# Substitutions in a minibinder against the acetolactate synthase small subunit

The target is the small subunit of a bacterial acetolactate synthase.

Target sequence: MSFIWIKSLKMNKIKEHYMSTTFSALVENKFWVLARISRLFSRHMFNIQSLSVAPTLDPNLSRMTIDVEEEPDRLQRMKIELSKVVNVVSVTICDKNEFVETEMVMVKINRTNPNFQSFLKEVERFQARVVYRHGDTEIFEFSGDSDAIQSFLDTSLAHEVEDIVRTGVVAMPKQETSAGVKK

Starting binder sequence: DPFMEDLKARALEAFQKAKSEQEVNAIFFAALDEADAENERKLARGDIDDFLSAMVESENELARVMMDFERNQ

Predicted starting complex, target first:
């Protein structure tokens, strides 16, 4: 019976990856605003997969992009509560048809790794960029959509690379839409 | 809410005595913790039934106090 329980856990893990959703929030660029938002996420016990924050063209505003794995009702609840935060200008759940999503990852591999030469072939296939070479250490950078990033991560893990660093997803609307209701 | 009115007044007084932006931020976060702790007690007593909504509301009240203080600097 224990192997059935273990297989059930693996299936649940795979299912969670398929339920990923991205929020895009425009927030005031103040230190304590990010802390308030983080407290809200922590209290809600939201399953956050990644978070990115950077200033917009308006230096007083930052774009926060949050990738979460949650049920639709909990996502809508979080959108509502996040929208109520006084320093949050707008919140949108990113529709894949209306947004471009991308991520950048870096991978470190040592030349002493038995898989090094085969990984170099994958670097070429993905068109990943060399960003560091020193001694036995090489670091490669790759950017792409969620499917391409997942493929590159799976390849990197299969080659037993030394380390992976990710930015998390960022998202940009393809067109001006809407009507973000804010305080 | 007598608790929140007292908390807001104490936070503002502490902001006015603060000697740095770091100290203002520390006072603000301590006030948020107090408000969250009171909302937990309200939930346990049955005075509220939605902690998350109460949290956002009470923390907004404190954020407005801090924003008003910053505007007057």
């Amino acid at each position: 019976m224990s192997f059935i329980w273990i297989k059930s856990l693996k299936m649940n893990k795979i299912k969670e990856h398929y339920m990923s959703t991205t929020f895009s929030a425009l927030v005031e660029n103040k230190f304590w605003v990010l802390a308030r938002i983080s407290r809200l996420f922590s209290r809600h016990m939201f399953n956050i997969q990644s978070l990115s924050v950077a200033p917009t063209l308006d230096p007083n505003l930052s774009r926060m992009t949050i990738d979460v794995e949650e049920e639709p009702d909990r996502l809508q609840r979080m959108k509502i509560e996040l929208s109520k935060v006084v320093n949050v200008v707008s919140v949108t759940i990113c529709d894949k048809n209306e947004f471009v999503e991308t991520e950048m990852v870096m991978v470190k591999i040592n030349r002493t790794n038995p898989n090094f030469q085969s990984f170099l072939k994958e670097v070429e296939r993905f068109q990943a960029r060399v960003v560091y070479r020193h001694g036995d250490t090489e670091i490669f950078e790759f950017s792409g959509d969620s499917d391409a990033i997942q493929s590159f991560l799976d390849t990197s893990l299969a080659h037993e690379v030394e380390d992976i660093v990710r930015t998390g997803v960022v998202a940009m609307p393809k067109q001006e839409t809407s009507a973000g209701v804010k305080k | 809410d007598p608790f929140m009115e007292d908390l807001k007044a104490r936070a503002l007084e502490a902001f006015q005595k603060a000697k740095s932006e770091q100290e203002v931020n520390a006072i603000f976060f301590a006030a948020l913790d107090e408000a969250d702790a009171e909302n937990e007690r309200k939930l346990a007593r049955g005075d509220i039934d939605d902690f998350l909504s109460a949290m956002v509301e009470s923390e907004n009240e404190l954020a407005r106090v801090m924003m008003d203080f910053e505007r007057n600097q």

All structures and binding effects described here are model predictions, and experiments might show something different.

## The face of the binder's third helix

The first candidate, V56Q, is predicted to be damaging relative to the starting design. Binder V56 lies in the third helix, where it rests against target L40, K84 and V85. With glutamine there, the model cannot place the binder reliably. A longer, polar side chain is probably a poor match for a site lined partly by leucine and valine, which offer no hydrogen bonds to its amide. The starting design remains the incumbent.

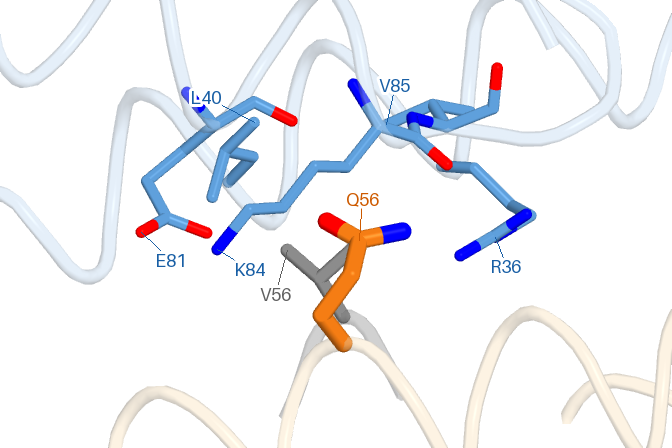
V56Q laid onto the earlier design's pose near target R36, L40, E81, K84 and V85, with the old side chain in gray, the new one in orange and target residues in blue. Throughout, dashed lines are the polar contacts of just the one model drawn; the description keeps to bonds found in a majority of the models.

F51Q, at the beginning of the same helix, is predicted to be advantageous. The phenylalanine lies against target R43, whereas the glutamine lies against target H44. Nearby contacts shift as well: binder D36 meets target R43, binder M55 reaches target L40, and binder N60 touches target V85, while binder L52 leaves target R43. A smaller, polar side chain may suit this polar patch and let the helix settle more closely. F51Q is carried forward.

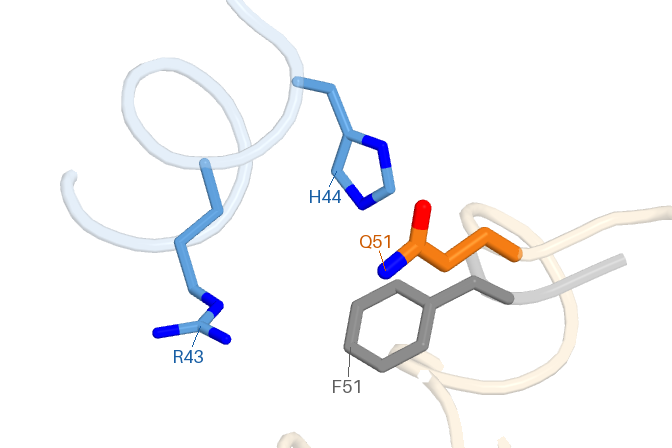
F51Q beside target R43 and H44.

The next candidate, N60D, is predicted to be severely damaging. Binder N60 hydrogen-bonds to target R36 and to the backbone of target K84 and V86, and it also contacts target V85 and V86. The aspartate variant has no dependable bound arrangement. Asparagine can both donate and accept hydrogen bonds, but charged aspartate can only accept them. The likely problem is a carboxylate facing backbone oxygens that need a donor, a cost that the nearby arginine evidently does not offset.

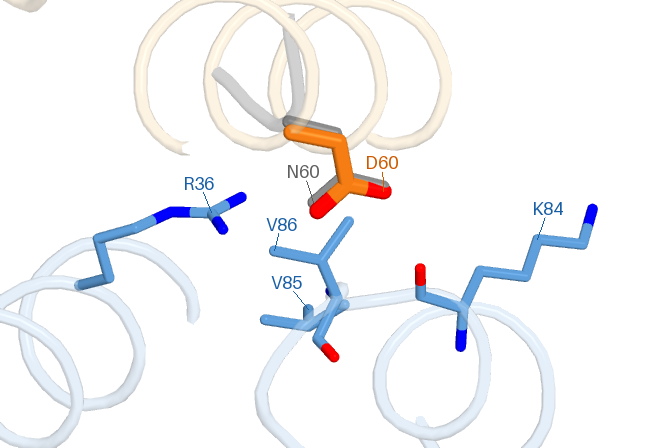
N60D laid onto the earlier design's pose, with target R36, K84, V85 and V86.

M55L is predicted to be damaging. In the incumbent, binder M55 extends from the third helix to target R39, L40 and R43, and with leucine the placement of the binder becomes uncertain. Both residues are hydrophobic, so shape is the more plausible cause. Unbranched methionine can bend between the arginine side chains in a way that shorter, branched leucine may not.

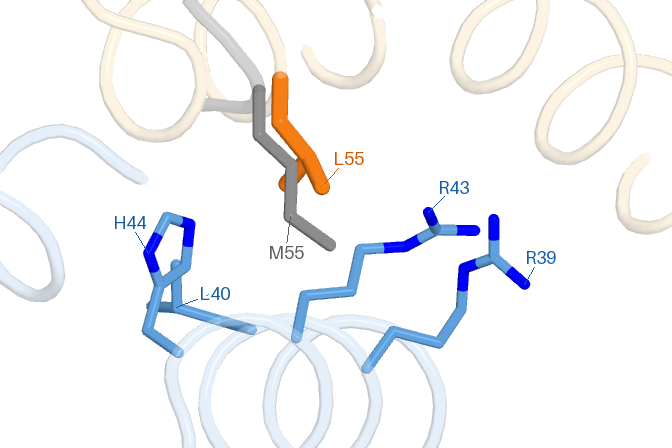
M55L among target R39, L40, R43 and H44.

## The margins of the interface

The charge reversal E40K, in the binder's second helix, is predicted to be tolerated, with no clear change. The glutamate forms a salt bridge with target R43, while the lysine makes no lasting contact with the target. Binder D36 loses its packing against target R43 and binder N60 leaves target V85, but binder E70 comes to lie against target W32. The glutamate's salt bridge thus appears dispensable, perhaps because lysine can turn away into solvent. The incumbent keeps E40.

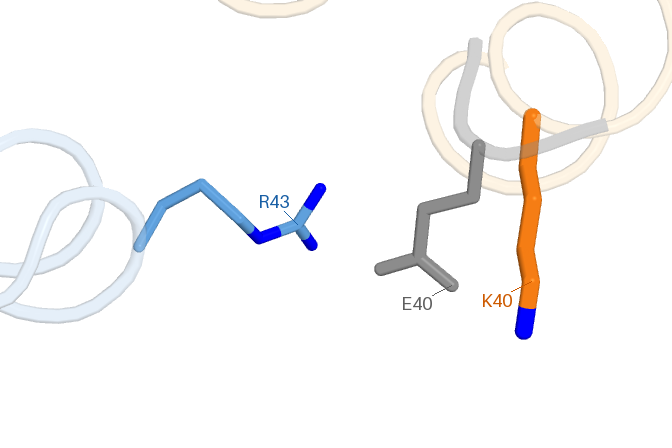
E40K near target R43.

For L52F, the predicted effect is damaging. Binder L52, early in the third helix, occupies a site formed by target L40, H44, R77, M78 and E81. Phenylalanine keeps most of these neighbours and reaches target F46, but it loses target M78, and binder Q51 no longer touches target H44. The rigid ring may be too bulky to fit without displacing the adjacent residue.

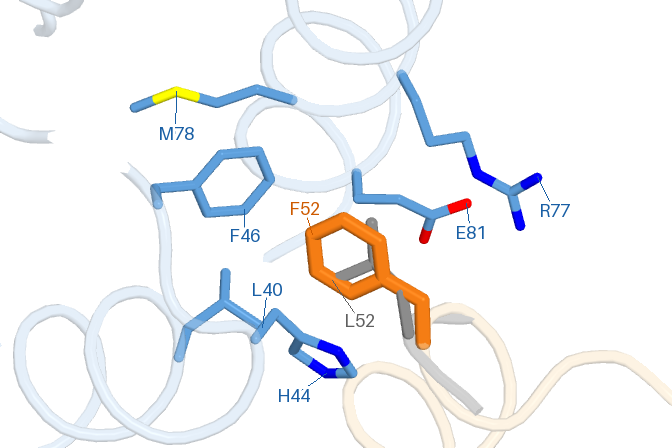
L52F in the site formed by target L40, H44, F46, R77, M78 and E81.

E70A, near the binder's C terminus, is predicted to be severely damaging. In this model of the incumbent, binder E70 forms a salt bridge with target K30 and a hydrogen bond to target W32. Alanine can do neither, and no reliable complex emerges. The glutamate may secure the far end of the third helix. However, its contacts do not appear in every model, so they explain the size of the effect only in part.

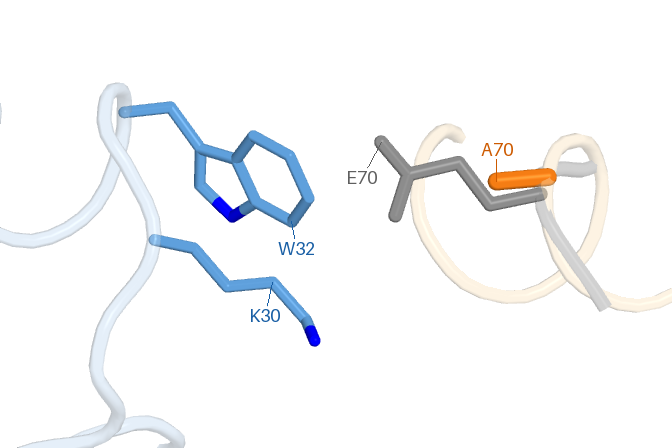
E70A near target K30 and W32.

In the loop before the binder's third helix, D50S is predicted to be damaging. The aspartate pairs with target R77, although it also sits close to the like charge of target E81. Serine would remove the attraction and the repulsion together, and the resulting binder cannot be positioned with confidence. The attraction is probably the more important of them, though the aspartate may also stabilize the start of the helix.

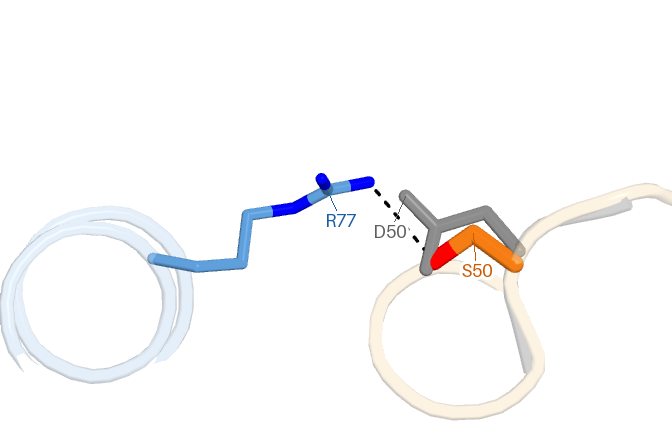
D50S next to target R77.

S53D is predicted to be tolerated, performing about as well as the incumbent. Binder S53, in the third helix, only grazes target E81. The aspartate forms salt bridges with target R77 and K84 but brings its own negative charge close to target E81. Binder D49 also engages target R77, while binder D50 withdraws from it, and binder E40 replaces D36 in packing against target R43. Much of this looks like an exchange of partners with little net benefit. The substitution is not retained.

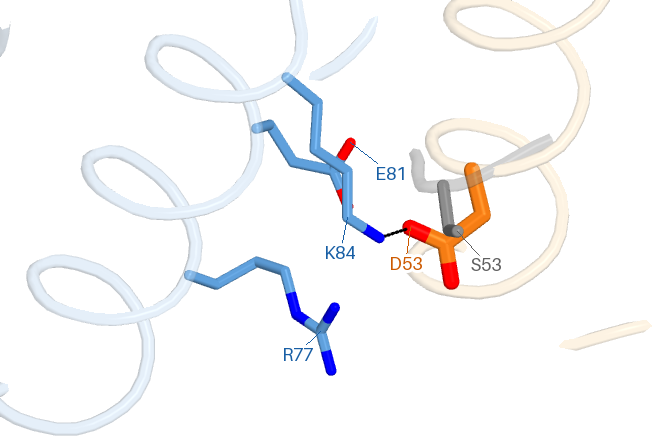
S53D among target R77, E81 and K84.

## Around target R43, H44 and K84

L52M is predicted to be advantageous. Like the leucine, the methionine contacts target H44, R77 and E81. It adds target F46 and, in this model, gives up target L40 and M78, while binder N60 loses its contact with target V85. Reaching F46 cannot be the whole explanation, because phenylalanine reaches it too. The flexible methionine probably extends that far without disturbing binder Q51. This candidate becomes the incumbent, carrying Q51 and M52.

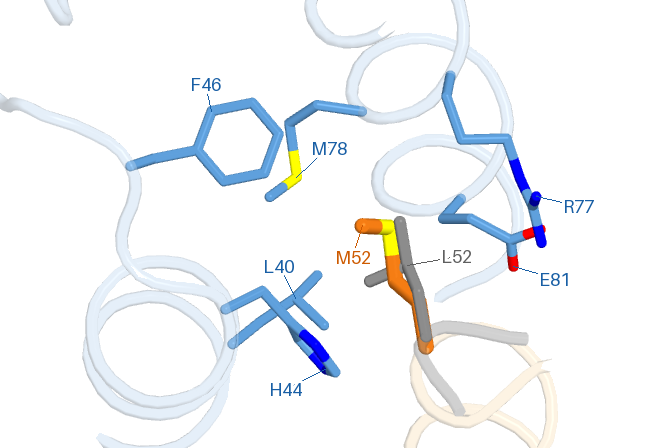
L52M with target L40, H44, F46, R77, M78 and E81.

Shortening the acidic side chain at binder position 40, through E40D, is predicted to be advantageous. Aspartate keeps the salt bridge that glutamate makes with target R43, and binder N60 regains its contact with target V85. These small differences do not clearly account for the gain. A shorter side chain may pair with the arginine at less cost in flexibility, but the neutral result for lysine argues against the bridge being essential. D40 joins the incumbent.

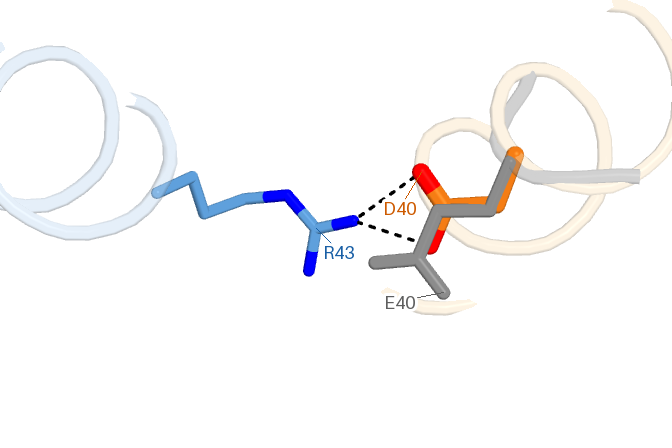
E40D beside target R43.

M52F is predicted to be damaging. The incumbent's methionine now contacts target H44, F46, R77, M78 and E81. Phenylalanine exchanges target M78 for L40 and again separates binder Q51 from target H44. Binder D36 also loses its packing against target R43, although binder E70 gains a contact with target W32. The resemblance to L52F supports the inference that this site accommodates an aliphatic chain better than an aromatic ring.

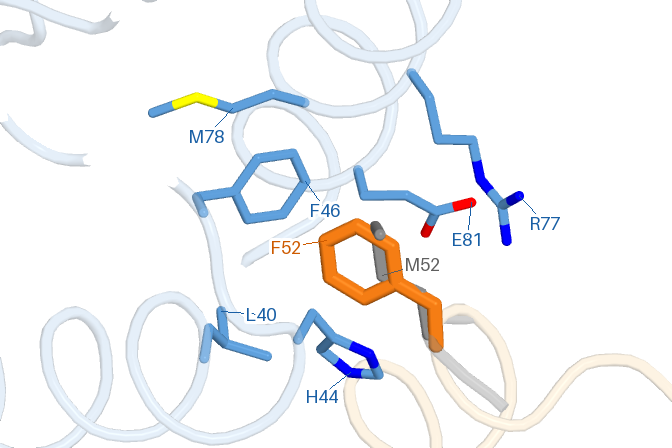
M52F with target L40, H44, F46, R77, M78 and E81.

The candidate E57D is predicted to be tolerated, with essentially no change. Binder E57, in the third helix, has no persistent partner on the target. Aspartate forms a salt bridge with target K84, and binder S53 gains a hydrogen bond to the same lysine. As with S53D, pairing with K84 brings no overall benefit, possibly because water already satisfies this side chain. E57 stays in the incumbent.

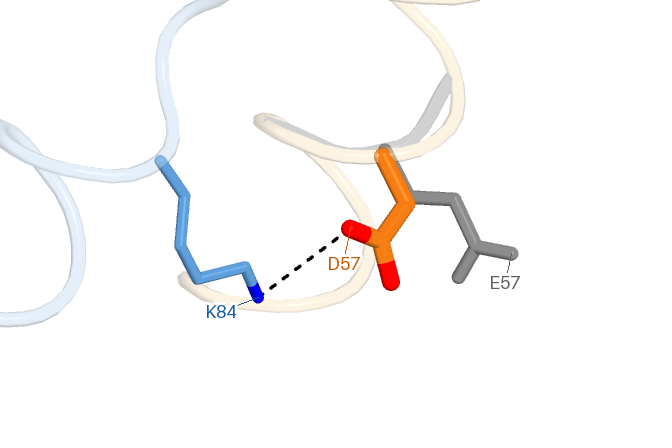
E57D near target K84.

## The arginine-rich face and the binder's supporting helices

E59D is predicted to be damaging. From the middle of the third helix, binder E59 forms salt bridges with target R36 and R39. Aspartate makes only marginal contact with R36 and none with R39, and added packing of binder F28 against target R36 does not compensate. The charge is unchanged, so the loss most likely reflects reach. The same shortening that is favored at binder position 40 here leaves the carboxylate too far from its partners.

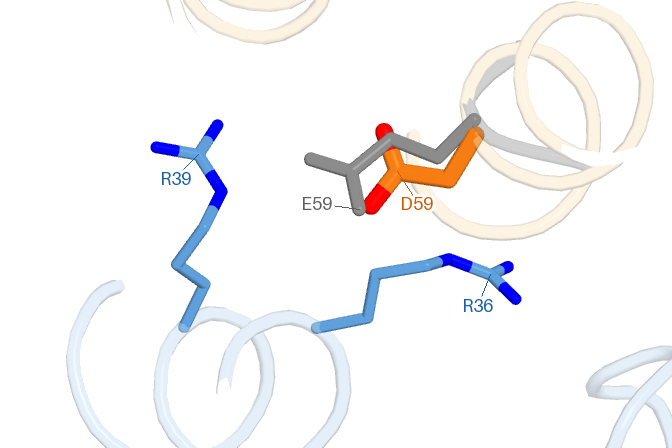
E59D near target R36 and R39.

In the binder's first helix, A9I is predicted to be tolerated and makes no appreciable difference. Neither alanine nor isoleucine has a sustained contact with the target. The binder apparently absorbs the extra bulk without consequence for the interface, and the incumbent retains A9.

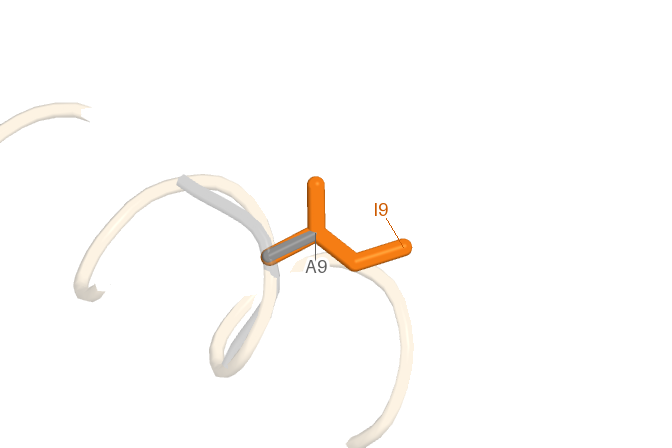
A9I, with no target residue close enough to be drawn.

The prediction for Q51H is that it is advantageous. Glutamine simply lies against target H44, whereas histidine hydrogen-bonds to target R43 and H44 and also packs against R43. The backbone of binder M52 gains a hydrogen bond to target H44, while binder D36 gives up its salt bridge with target R39. Histidine seems to combine a flat ring, like that of the original phenylalanine, with the polarity this patch prefers. H51 is carried forward alongside D40 and M52.

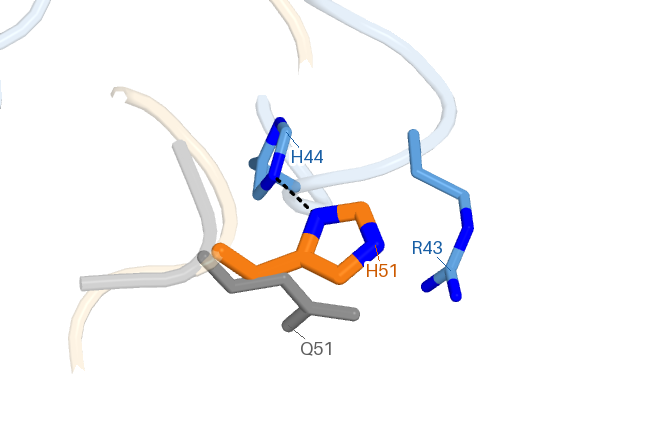
Q51H beside target R43 and H44.

M55Y is predicted to be damaging. Binder M55 contacts target R39, L40, R43 and H44, and tyrosine keeps all of these except R39. Backbone hydrogen bonds from binder M52 to target H44 and from binder V56 to target R36 disappear. Binder F29 shifts from target F31 toward R39, and binder E70 pairs with target K30. Such scattered changes suggest that the large ring pushes the binder out of position. Together with M55L, the result points to a need for a long, slender side chain.

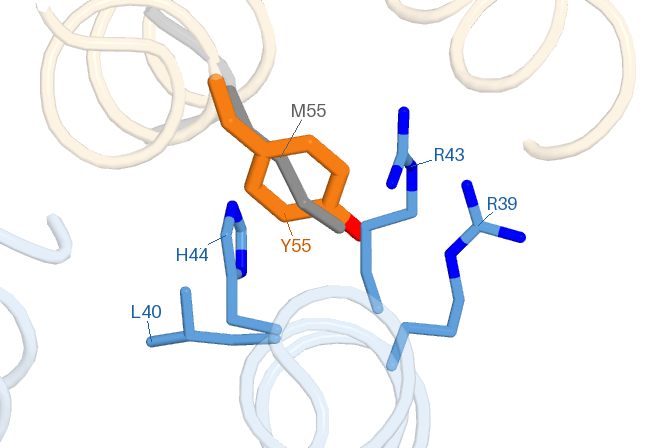
M55Y among target R39, L40, R43 and H44.

D36W, in the binder's second helix, is predicted to be severely damaging. The aspartate packs against target R43 and forms a salt bridge with it. Tryptophan lies against target R39 and R43 but cannot balance their charge. Binder H51 loses both its hydrogen bond and its packing with target R43, and binder N25 leaves target F31. The indole probably disrupts the polar network around R43, although the effects of added bulk and lost charge cannot be separated here.

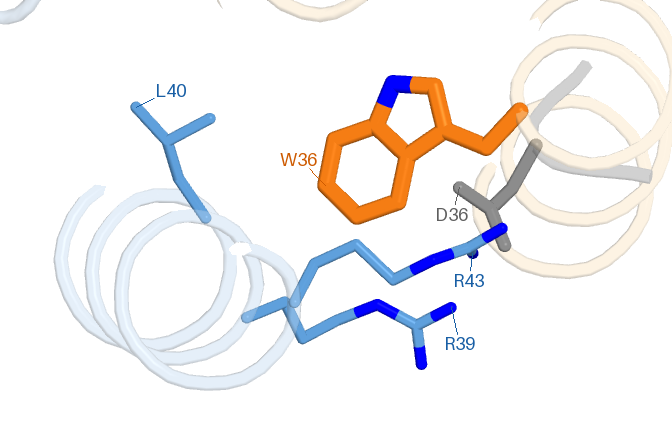
D36W near target R39, L40 and R43.

## The complete interface

The best design overall is the incumbent established by Q51H. It differs from the start by E40D, F51H and L52M, and is predicted to bind far better, with a confidently modelled interface.

Final binder sequence: DPFMEDLKARALEAFQKAKSEQEVNAIFFAALDEADAENDRKLARGDIDDHMSAMVESENELARVMMDFERNQ

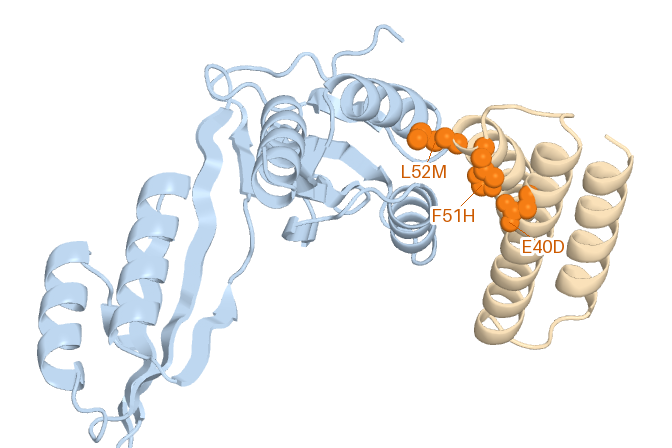
The final complex, with the target in pale blue, the binder in pale orange and the side chains that differ from the start as orange spheres.

The predictions favor a binder that presents acidic side chains of suitable length to the target's arginines. Binder D33 pairs with target R39, D36 and D40 with target R43, and D50 with target R77. Position 59 needs the reach of glutamate to span target R36 and R39, whereas position 40 does best with aspartate and even tolerates lysine. Among the polar positions, the models prefer histidine at 51 for target R43 and H44, asparagine at 60 for the backbone of target K84 and V86, and glutamate at 70 near target K30 and W32.

For packing, the predictions favor flexible methionines at binder positions 52 and 55 and a compact, nonpolar valine at 56. Binder F28, F29, A63, M66 and M67 surround target W32 in the final model, although no candidate tests them.

The changes to avoid, on these predictions, are large aromatic side chains at binder positions 36, 52 and 55, leucine at 55, glutamine at 56, aspartate at 59 or 60, and removal of the carboxylate at 50 or 70. Extra salt bridges to target K84 bring no predicted gain.